# A nanobody against a CHC2-type zinc finger protein

The target is a zinc finger CHC2-type domain-containing protein from Pseudomonadota.

Target sequence: MARIPDDELNRLKSEISVQRLAEAAGIELKRHGADLIGLCPFHDDHEPSLVISPKKNLWHCLGACQTGGSVIDWVMKREGISFRHAVERLRTDVSSLSR

Starting nanobody, numbered sequentially along the chain: QVQLQESGGGLVQAGGSLRLSCAASGNTDSVDSMGWYRQAPGKEREFVAAISISGVTGYADSVKGRFTISRDNAKNTVYLQMNSLKPEDTAVYYCASLYSDYWGQGTQVTVSS

In silico complex, binder last:
Amino acid sequence: MARIPDDELNRLKSEISVQRLAEAAGIELKRHGADLIGLCPFHDDHEPSLVISPKKNLWHCLGACQTGGSVIDWVMKREGISFRHAVERLRTDVSSLSR
Amino acid sequence: QVQLQESGGGLVQAGGSLRLSCAASGNTDSVDSMGWYRQAPGKEREFVAAISISGVTGYADSVKGRFTISRDNAKNTVYLQMNSLKPEDTAVYYCASLYSDYWGQGTQVTVSS
């Protein structure tokens, strides 16, 4: 089983925007200081609990589900797939969008 | 490397108040969203409250209206004001950095009836 190189993980985390992924998922984001906030897509909540840091390109739910991380963690959680599958999905999506 | 140090725990009567502090030291530029978690004997660790760098807050339902999280970014310190304490609030309270997965060692809160 081949190990995913650290520099490739860092490239995916820097090139793919958590904000863009959230917007593509239909989440309405509102700026609050250095953060963006919206409704968390990973639990049924009526108040904004999703916090995105555009500077760090990270997300976290401050509400019930208490999950977060990078774009890789987003894809893992959104699609219910493994880390390896999420990385492969992101490799494919980046390539498609770069066209 | 970030070190998180909790303080302010202790023994208090039901209905009383305590204020917990969490001071961050070391490479504090990596500190962003912070939270409080608690673990009672024989139970899993549970979320209490969290606060982002810009002051966005979230609370567990069991503490809403009684607990208030706040932060002083100049001092790299996060606070948990706990009012109307109940015996079921008895636990070890941990401070944590949510993005960087740093944890404090915990402070004991005991609420007697």
């Amino acid at each position: 089983m081949a190990r995913i190189p650290d520099d490739e993980l860092n490239r995916l985390k820097s090139e793919i925007s958590v904000q863009r992924l959230a917007e593509a998922a239909g989440i309405e984001l509102k700026r609050h200081g250095a953060d963006l906030i919206g409704l968390c897509p990973f639990h049924d909540d009526h108040e904004p609990s999703l916090v995105i840091s555009p500077k760090k390109n990270l997300w976290h739910c401050l509400g019930a589900c208490q999950t977060g991380g990078s774009v890789i963690d987003w894809v893992m959680k959104r699609e219910g797939i493994s880390f390896r599958h999420a990385v492969e999905r992101l490799r494919t999506d980046v390539s498609s969008l770069s066209r | 490397q970030v070190q998180l140090q909790e303080s302010g725990g202790g023994l208090v009567q039901a209905g009383g108040s305590l204020r917990l502090s969490c001071a961050a030291s070391g490479n504090t530029d990596s500190v962003d969203s912070m939270g409080w978690y608690r673990q009672a004997p024989g139970k899993e660790r549970e979320f209490v409250a969290a606060i982002s760098i810009s002051g966005v807050t979230g609370y567990a339902d069991s503490v809403k209206g009684r607990f208030t999280i706040s932060r002083d970014n100049a001092k790299n310190t996060v606070y948990l004001q706990m009012n109307s304490l109940k015996p079921e609030d008895t636990a070890v309270y941990y401070c944590a950095s949510l993005y960087s997965d740093y944890w404090g060692q915990g402070t004991q809160v005991t609420v007697s009836s």

All structures and binding effects described here are inferred by computation, and none has been observed experimentally.

## CDR2 and the target's H32–D35 turn

Round 1 makes the edit V56->F in the binder's CDR2, and the calculation favors it. The valine lies against the target's H32, I37, V51 and L62. Phenylalanine keeps H32, I37 and V51 and trades L62 for P48. A broad, flat ring probably covers this largely nonpolar patch better than a short, branched side chain does. The F56 design becomes the incumbent, the best so far and the base for further edits.

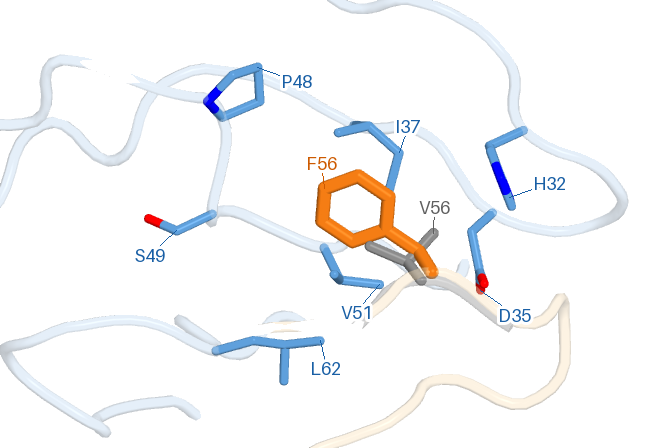
V56->F near the target's H32, I37, P48, V51 and L62, with the old side chain in gray, the new one in orange and target residues in blue. These views use one predicted model apiece and draw its polar contacts as dashes; the discussion ignores those that don't recur across predictions.

Round 2 tries S54->H, also in CDR2, and predicted affinity is far lower. The serine sits against the target's H32, G33 and D35, hydrogen bonding to the side chain and backbone of H32 and to D35. With histidine, no reliable bound structure emerges, so there are no new contacts to inspect. The ring may be unable to reproduce the serine's close polar fit. S54 stays.

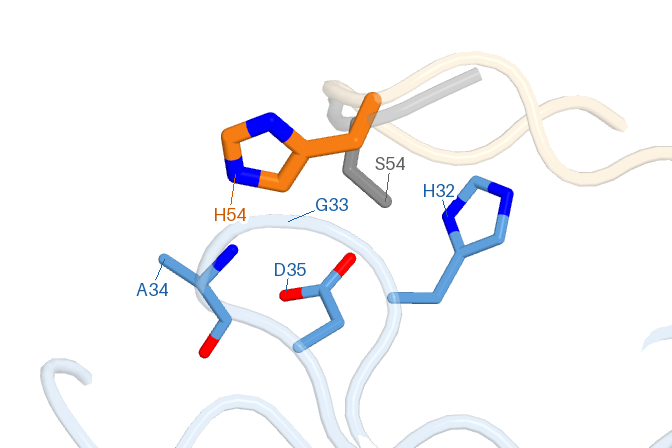
S54->H beside the target's H32, G33, A34 and D35.

In round 3, S54->Y is disfavored by the calculation. Tyrosine rests against the target's G33, A34 and D35 but makes none of the serine's hydrogen bonds. The binder's S52 also loses its bond to D35, while F56 picks up the target's S49. Tyrosine has a hydroxyl too, but probably holds it too far from the backbone to serve the same partners.

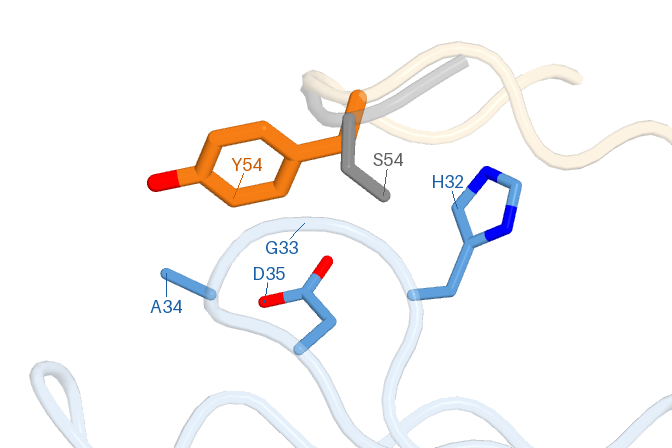
S54->Y with target residues H32 through D35.

Round 4 tests S52->T in the same loop and gives a lower predicted affinity. Serine hydrogen bonds to the target's D35 and touches V51, whereas threonine keeps only the V51 contact. The binder's S54 loses its bonds to D35 as well, and a new contact between F56 and the target's L62 does not appear to compensate. The added methyl group may disturb how the loop meets the aspartate.

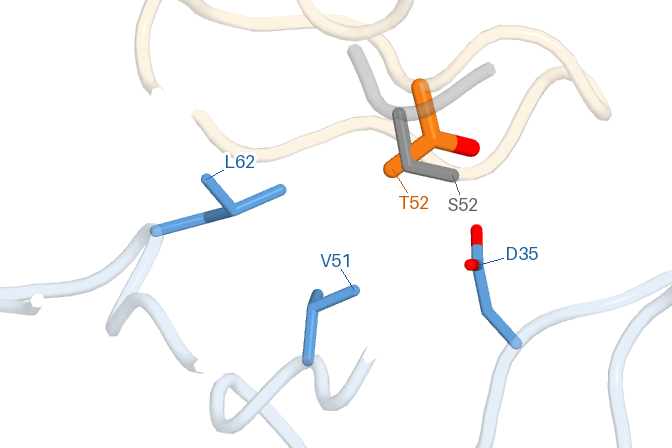
S52->T near the target's D35, V51 and L62.

For F56->L in round 5, predicted affinity is much lower. The phenylalanine's contacts with the target's H32, I37, P48 and V51 give way to a complex that cannot be modelled with confidence. Leucine is hydrophobic, like both valine and phenylalanine, so shape seems to matter as well, although the contacts cannot say why leucine fares so poorly. F56 is retained.

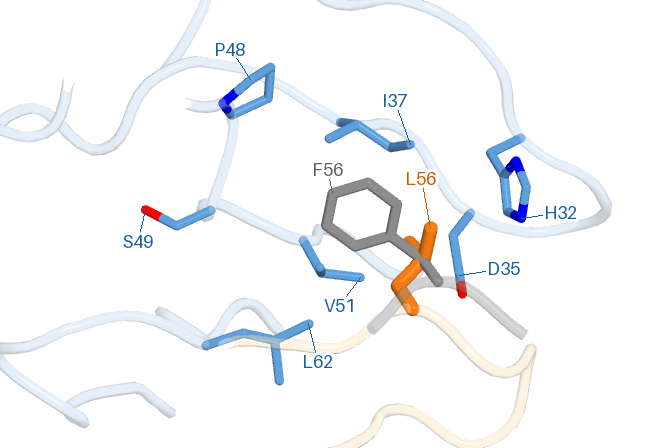
F56->L among the target's H32, I37, P48, V51 and L62.

Round 6 introduces A50->I in CDR2, which the calculation strongly disfavors. The alanine only grazes the target's L62, and a larger nonpolar group could in principle extend that contact. The isoleucine design, however, has no dependable binding mode. One possibility is that there is too little room for its branched side chain.

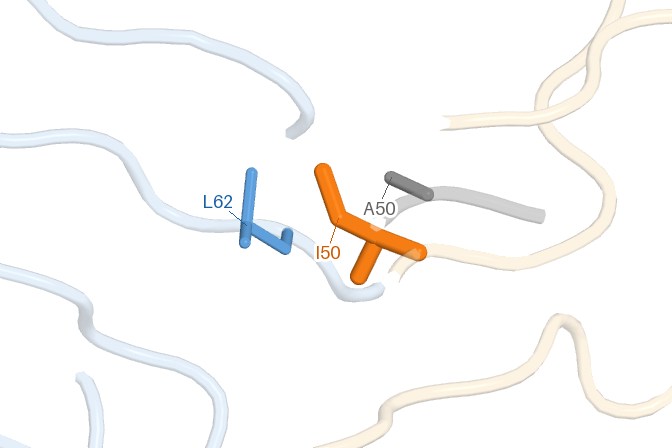
A50->I next to the target's L62.

## Contacts across the three CDR loops

Round 7 makes Y99->F in CDR3, and predicted affinity is essentially unchanged. Both rings lie against the target's L58, W59 and H60. Phenylalanine is tyrosine without its hydroxyl, so that group seems to add little here. With no gain from the edit, the incumbent keeps Y99.

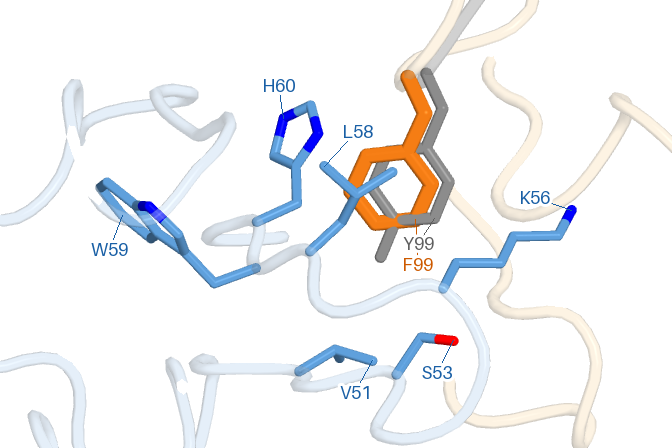
Y99->F beside the target's L58, W59 and H60.

The calculation disfavors S54->A, the CDR2 edit of round 8. Alanine still touches the target's H32, G33 and D35 and keeps the bond from its own backbone to D35, while the binder's F56 gains L62. What disappears is the side-chain hydrogen bonding to H32 and D35. Because the other contacts survive, this is good evidence that the serine contributes through its hydroxyl as well as its small size.

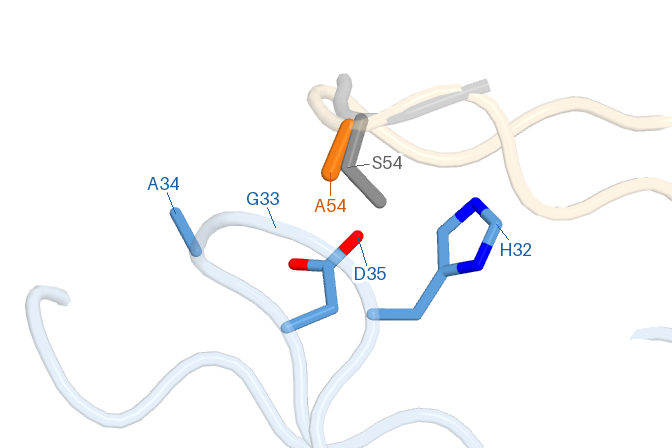
S54->A against the target's H32, G33 and D35.

Round 9 brings D32->N in the binder's CDR1, and predicted affinity falls. The aspartate rests against the target's K56, while asparagine only brushes K56 and S53. The two side chains are similar in size, which points to the lost negative charge as the cause. That aspartate forms a salt bridge with K56 in the starting model, though not in the incumbent's, so the explanation is tentative.

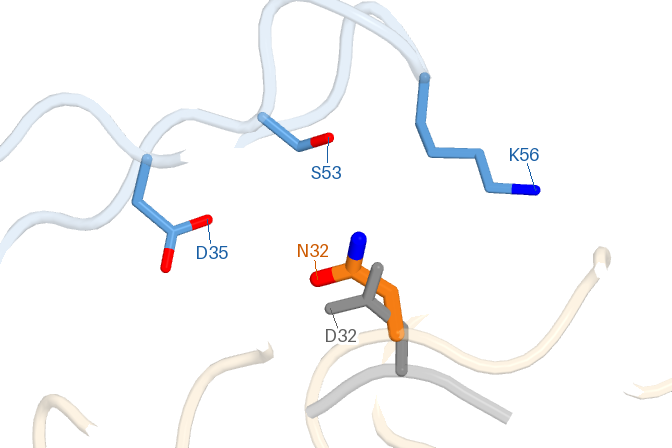
D32->N near the target's D35, S53 and K56.

With D29->E in round 10, also in CDR1, the calculation shows no real preference. Aspartate and glutamate each make only a glancing contact with the target's K56. Lengthening the acid finds no new partner at this edge of the interface, and D29 remains.

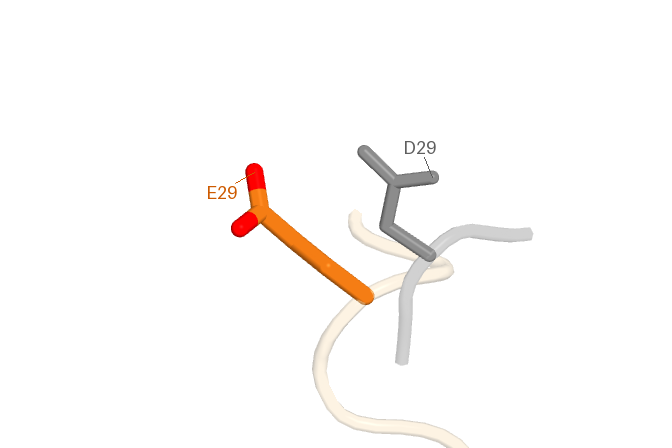
D29->E, with no target residue close enough to be drawn.

## Around the target's L58–L62 stretch

Round 11 makes S33->L in CDR1, and predicted affinity is far higher. The serine has no persistent contact with the target, while leucine reaches H60 and L62. The binder's F56 now touches L62 too, and Y99 gives up the target's H60 for S53. Leucine probably fills unused space and joins F56 in burying the nonpolar L62. This design, carrying L33 and F56, is the new incumbent.

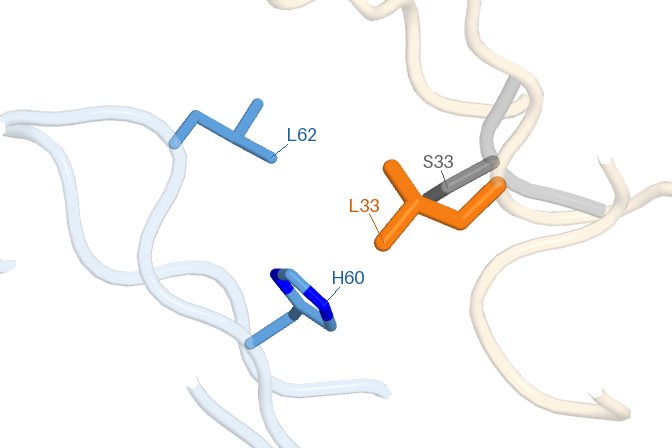
S33->L with the target's H60 and L62.

Round 12 repeats Y99->F on this incumbent, and predicted affinity is about the same. Tyrosine contacts the target's S53, L58 and W59, and phenylalanine keeps these and adds H60. The extra contact brings no evident benefit, and the hydroxyl again looks dispensable. Y99 is left in place.

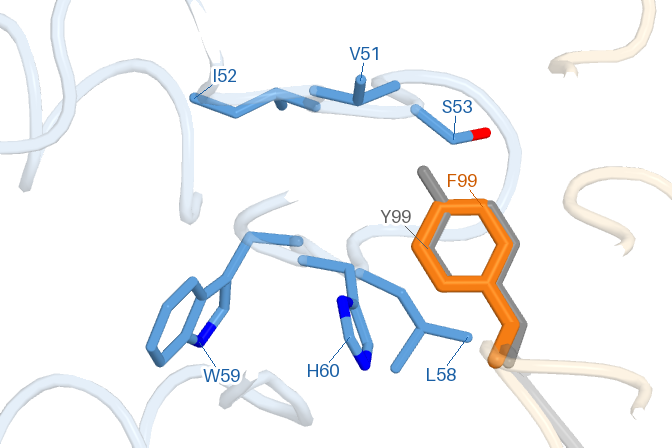
Y99->F near the target's S53, L58, W59 and H60.

L33->H, in round 13, is heavily disfavored by the calculation. Histidine touches the target's V51 in place of H60 and L62, and the binder's F56 also loses L62. Y99 shifts from the target's S53 back to H60 and gains a hydrogen bond to the backbone of W59, apparently too little to offset the loss. Since neither serine nor histidine engages H60 and L62, leucine's advantage likely lies in its nonpolar fit there. L33 stays.

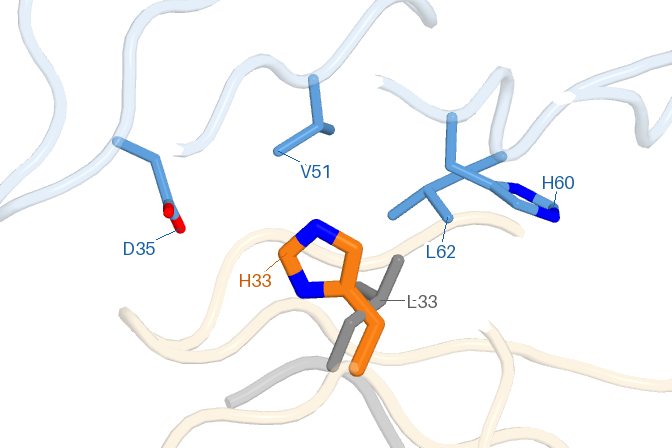
L33->H among the target's D35, V51, H60 and L62.

## The CDR2 face, from the target's D35 to V51

In round 14, S52->D lowers predicted affinity sharply. A hydrogen bond donor to the target's D35 is replaced by a negative charge close to that same acid, and the two probably repel. The disturbance spreads to the binder's S54, which loses its bonds to H32 and its contact with G33. Y99 gains the target's K56, but the edit is dropped.

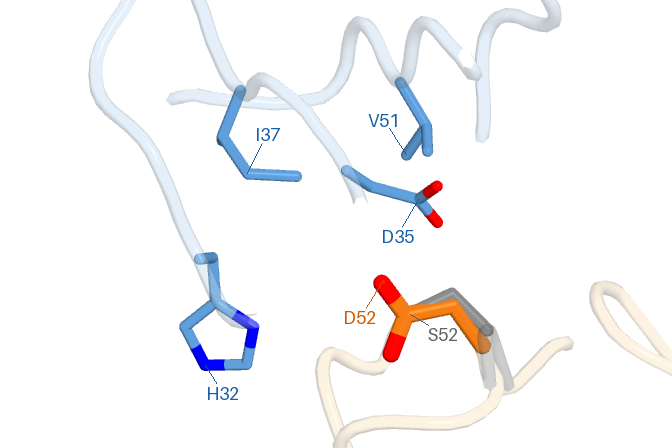
S52->D near the target's H32, D35, I37 and V51.

Round 15 tests F56->R, and the calculation strongly disfavors it. In this incumbent the phenylalanine spans the target's H32, I37, P48, S49, V51 and L62. The arginine design yields no trustworthy model of the complex. A flexible, charged side chain is plausibly a poor match for this mostly nonpolar surface, though leucine's result shows that charge is not the only way to lose the fit.

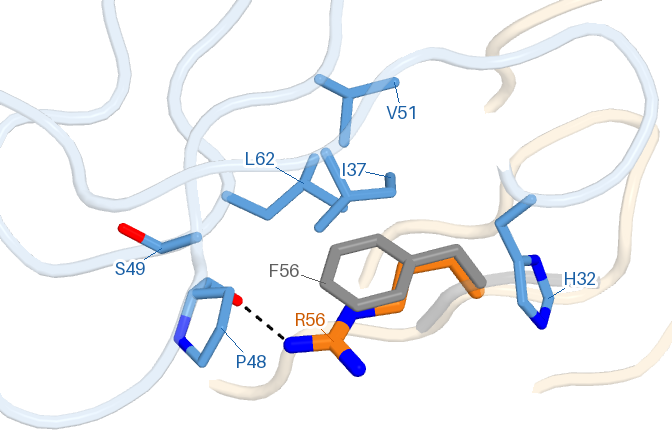
F56->R with the target's H32, I37, P48, S49, V51 and L62.

Predicted affinity is lower for S52->G in round 16. Glycine has no hydroxyl to offer the target's D35 and only skims it. The binder's S54 exchanges its bonds to H32 for one to the backbone of A34, L33 loses the target's L62, and Y99 gains a bond to the backbone of the target's S53. Threonine, aspartate and glycine all forfeit the serine's bond to D35, which suggests that it helps hold CDR2 in position.

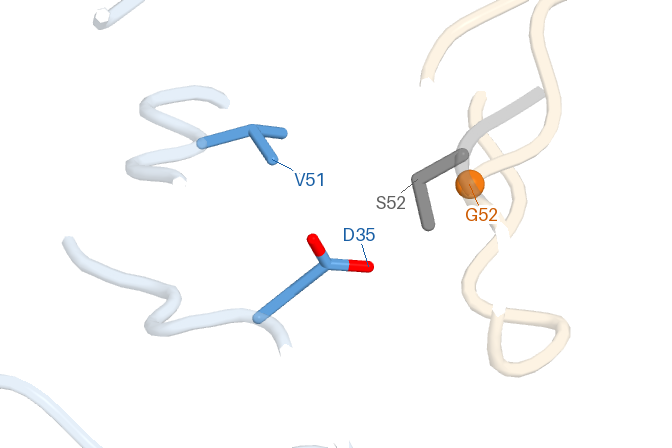
S52->G beside the target's D35 and V51.

Round 17 tries S54->T, which is disfavored by the calculation. Threonine preserves the hydrogen bonds to the side chain and backbone of the target's H32, but loses those to D35 and the snug contact with H32 and G33. Elsewhere, the binder's Y99 picks up the target's K56. A hydroxyl alone is evidently not enough, perhaps because the extra methyl keeps the residue from settling into the turn. The incumbent keeps S54.

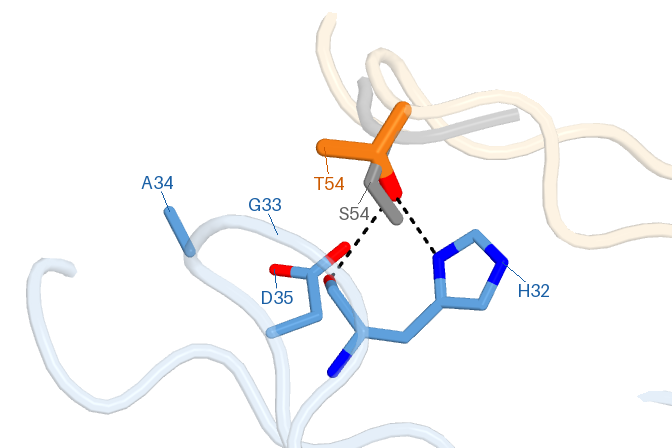
S54->T at the target's H32, G33, A34 and D35.

## CDR1 and CDR3 along the target's K56–H60 segment

Round 18 applies D29->E to the current incumbent, with no appreciable change in predicted affinity. Position 29 now hydrogen bonds to the target's K56 through its own backbone, and does so with either acid. A main-chain bond need not depend on side-chain length, which may explain the tie. D29 is kept.

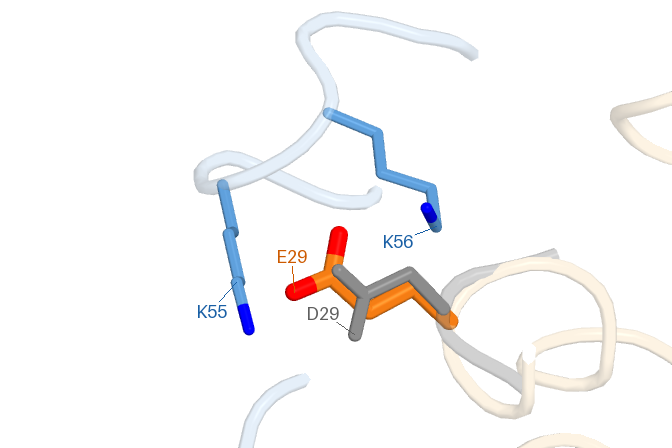
D29->E near the target's K55 and K56.

For Y99->W in round 19, the calculation is about neutral. Tryptophan retains the tyrosine's contacts with the target's S53, L58 and W59, adds H60, and hydrogen bonds to the backbone of W59. The contacts do not explain why these additions bring no gain. All three aromatic residues perform alike here, and the incumbent stands.

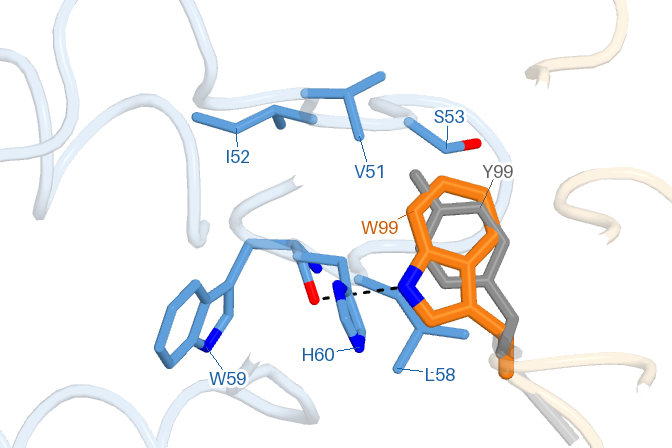
Y99->W against the target's S53, L58, W59 and H60.

## The interface as a whole

The best design is the one from round 11, which differs from the start by S33->L + V56->F. Its predicted affinity is far higher than the starting nanobody's, and its interface is modelled with confidence.

Final sequence: QVQLQESGGGLVQAGGSLRLSCAASGNTDSVDLMGWYRQAPGKEREFVAAISISGFTGYADSVKGRFTISRDNAKNTVYLQMNSLKPEDTAVYYCASLYSDYWGQGTQVTVSS

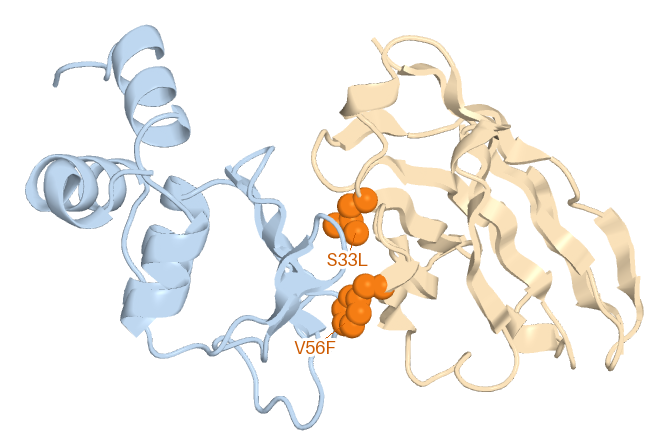
The final complex, with the target in pale blue, the binder in pale orange and the side chains that differ from the start as orange spheres.

The predictions favor a binder that covers the target's nonpolar surface with well-fitted side chains: leucine at binder position 33 against H60 and L62, and phenylalanine at 56 across H32, I37, P48, S49, V51 and L62. Beside these, they favor serines at 52 and 54, whose compact hydroxyls bond to the target's D35 and, from 54, to H32. They also prefer alanine to isoleucine at 50, next to L62, and aspartate to asparagine at 32, next to the target's K56.

Binder position 99 accepts any of the aromatic rings tried against the target's L58 and W59, and position 29 takes either acid. The binder's Y37 and F47 meet the target's Q66, K64 pairs with E47, and L98 touches H60, but these positions are untested.

The calculations argue against replacing either of those serines, even with threonine, and especially against an acid at 52 or histidine at 54. They likewise disfavor bulk at 50, the polar serine or histidine at 33, and leucine or arginine at 56, where a flat aromatic ring gives the best predicted fit.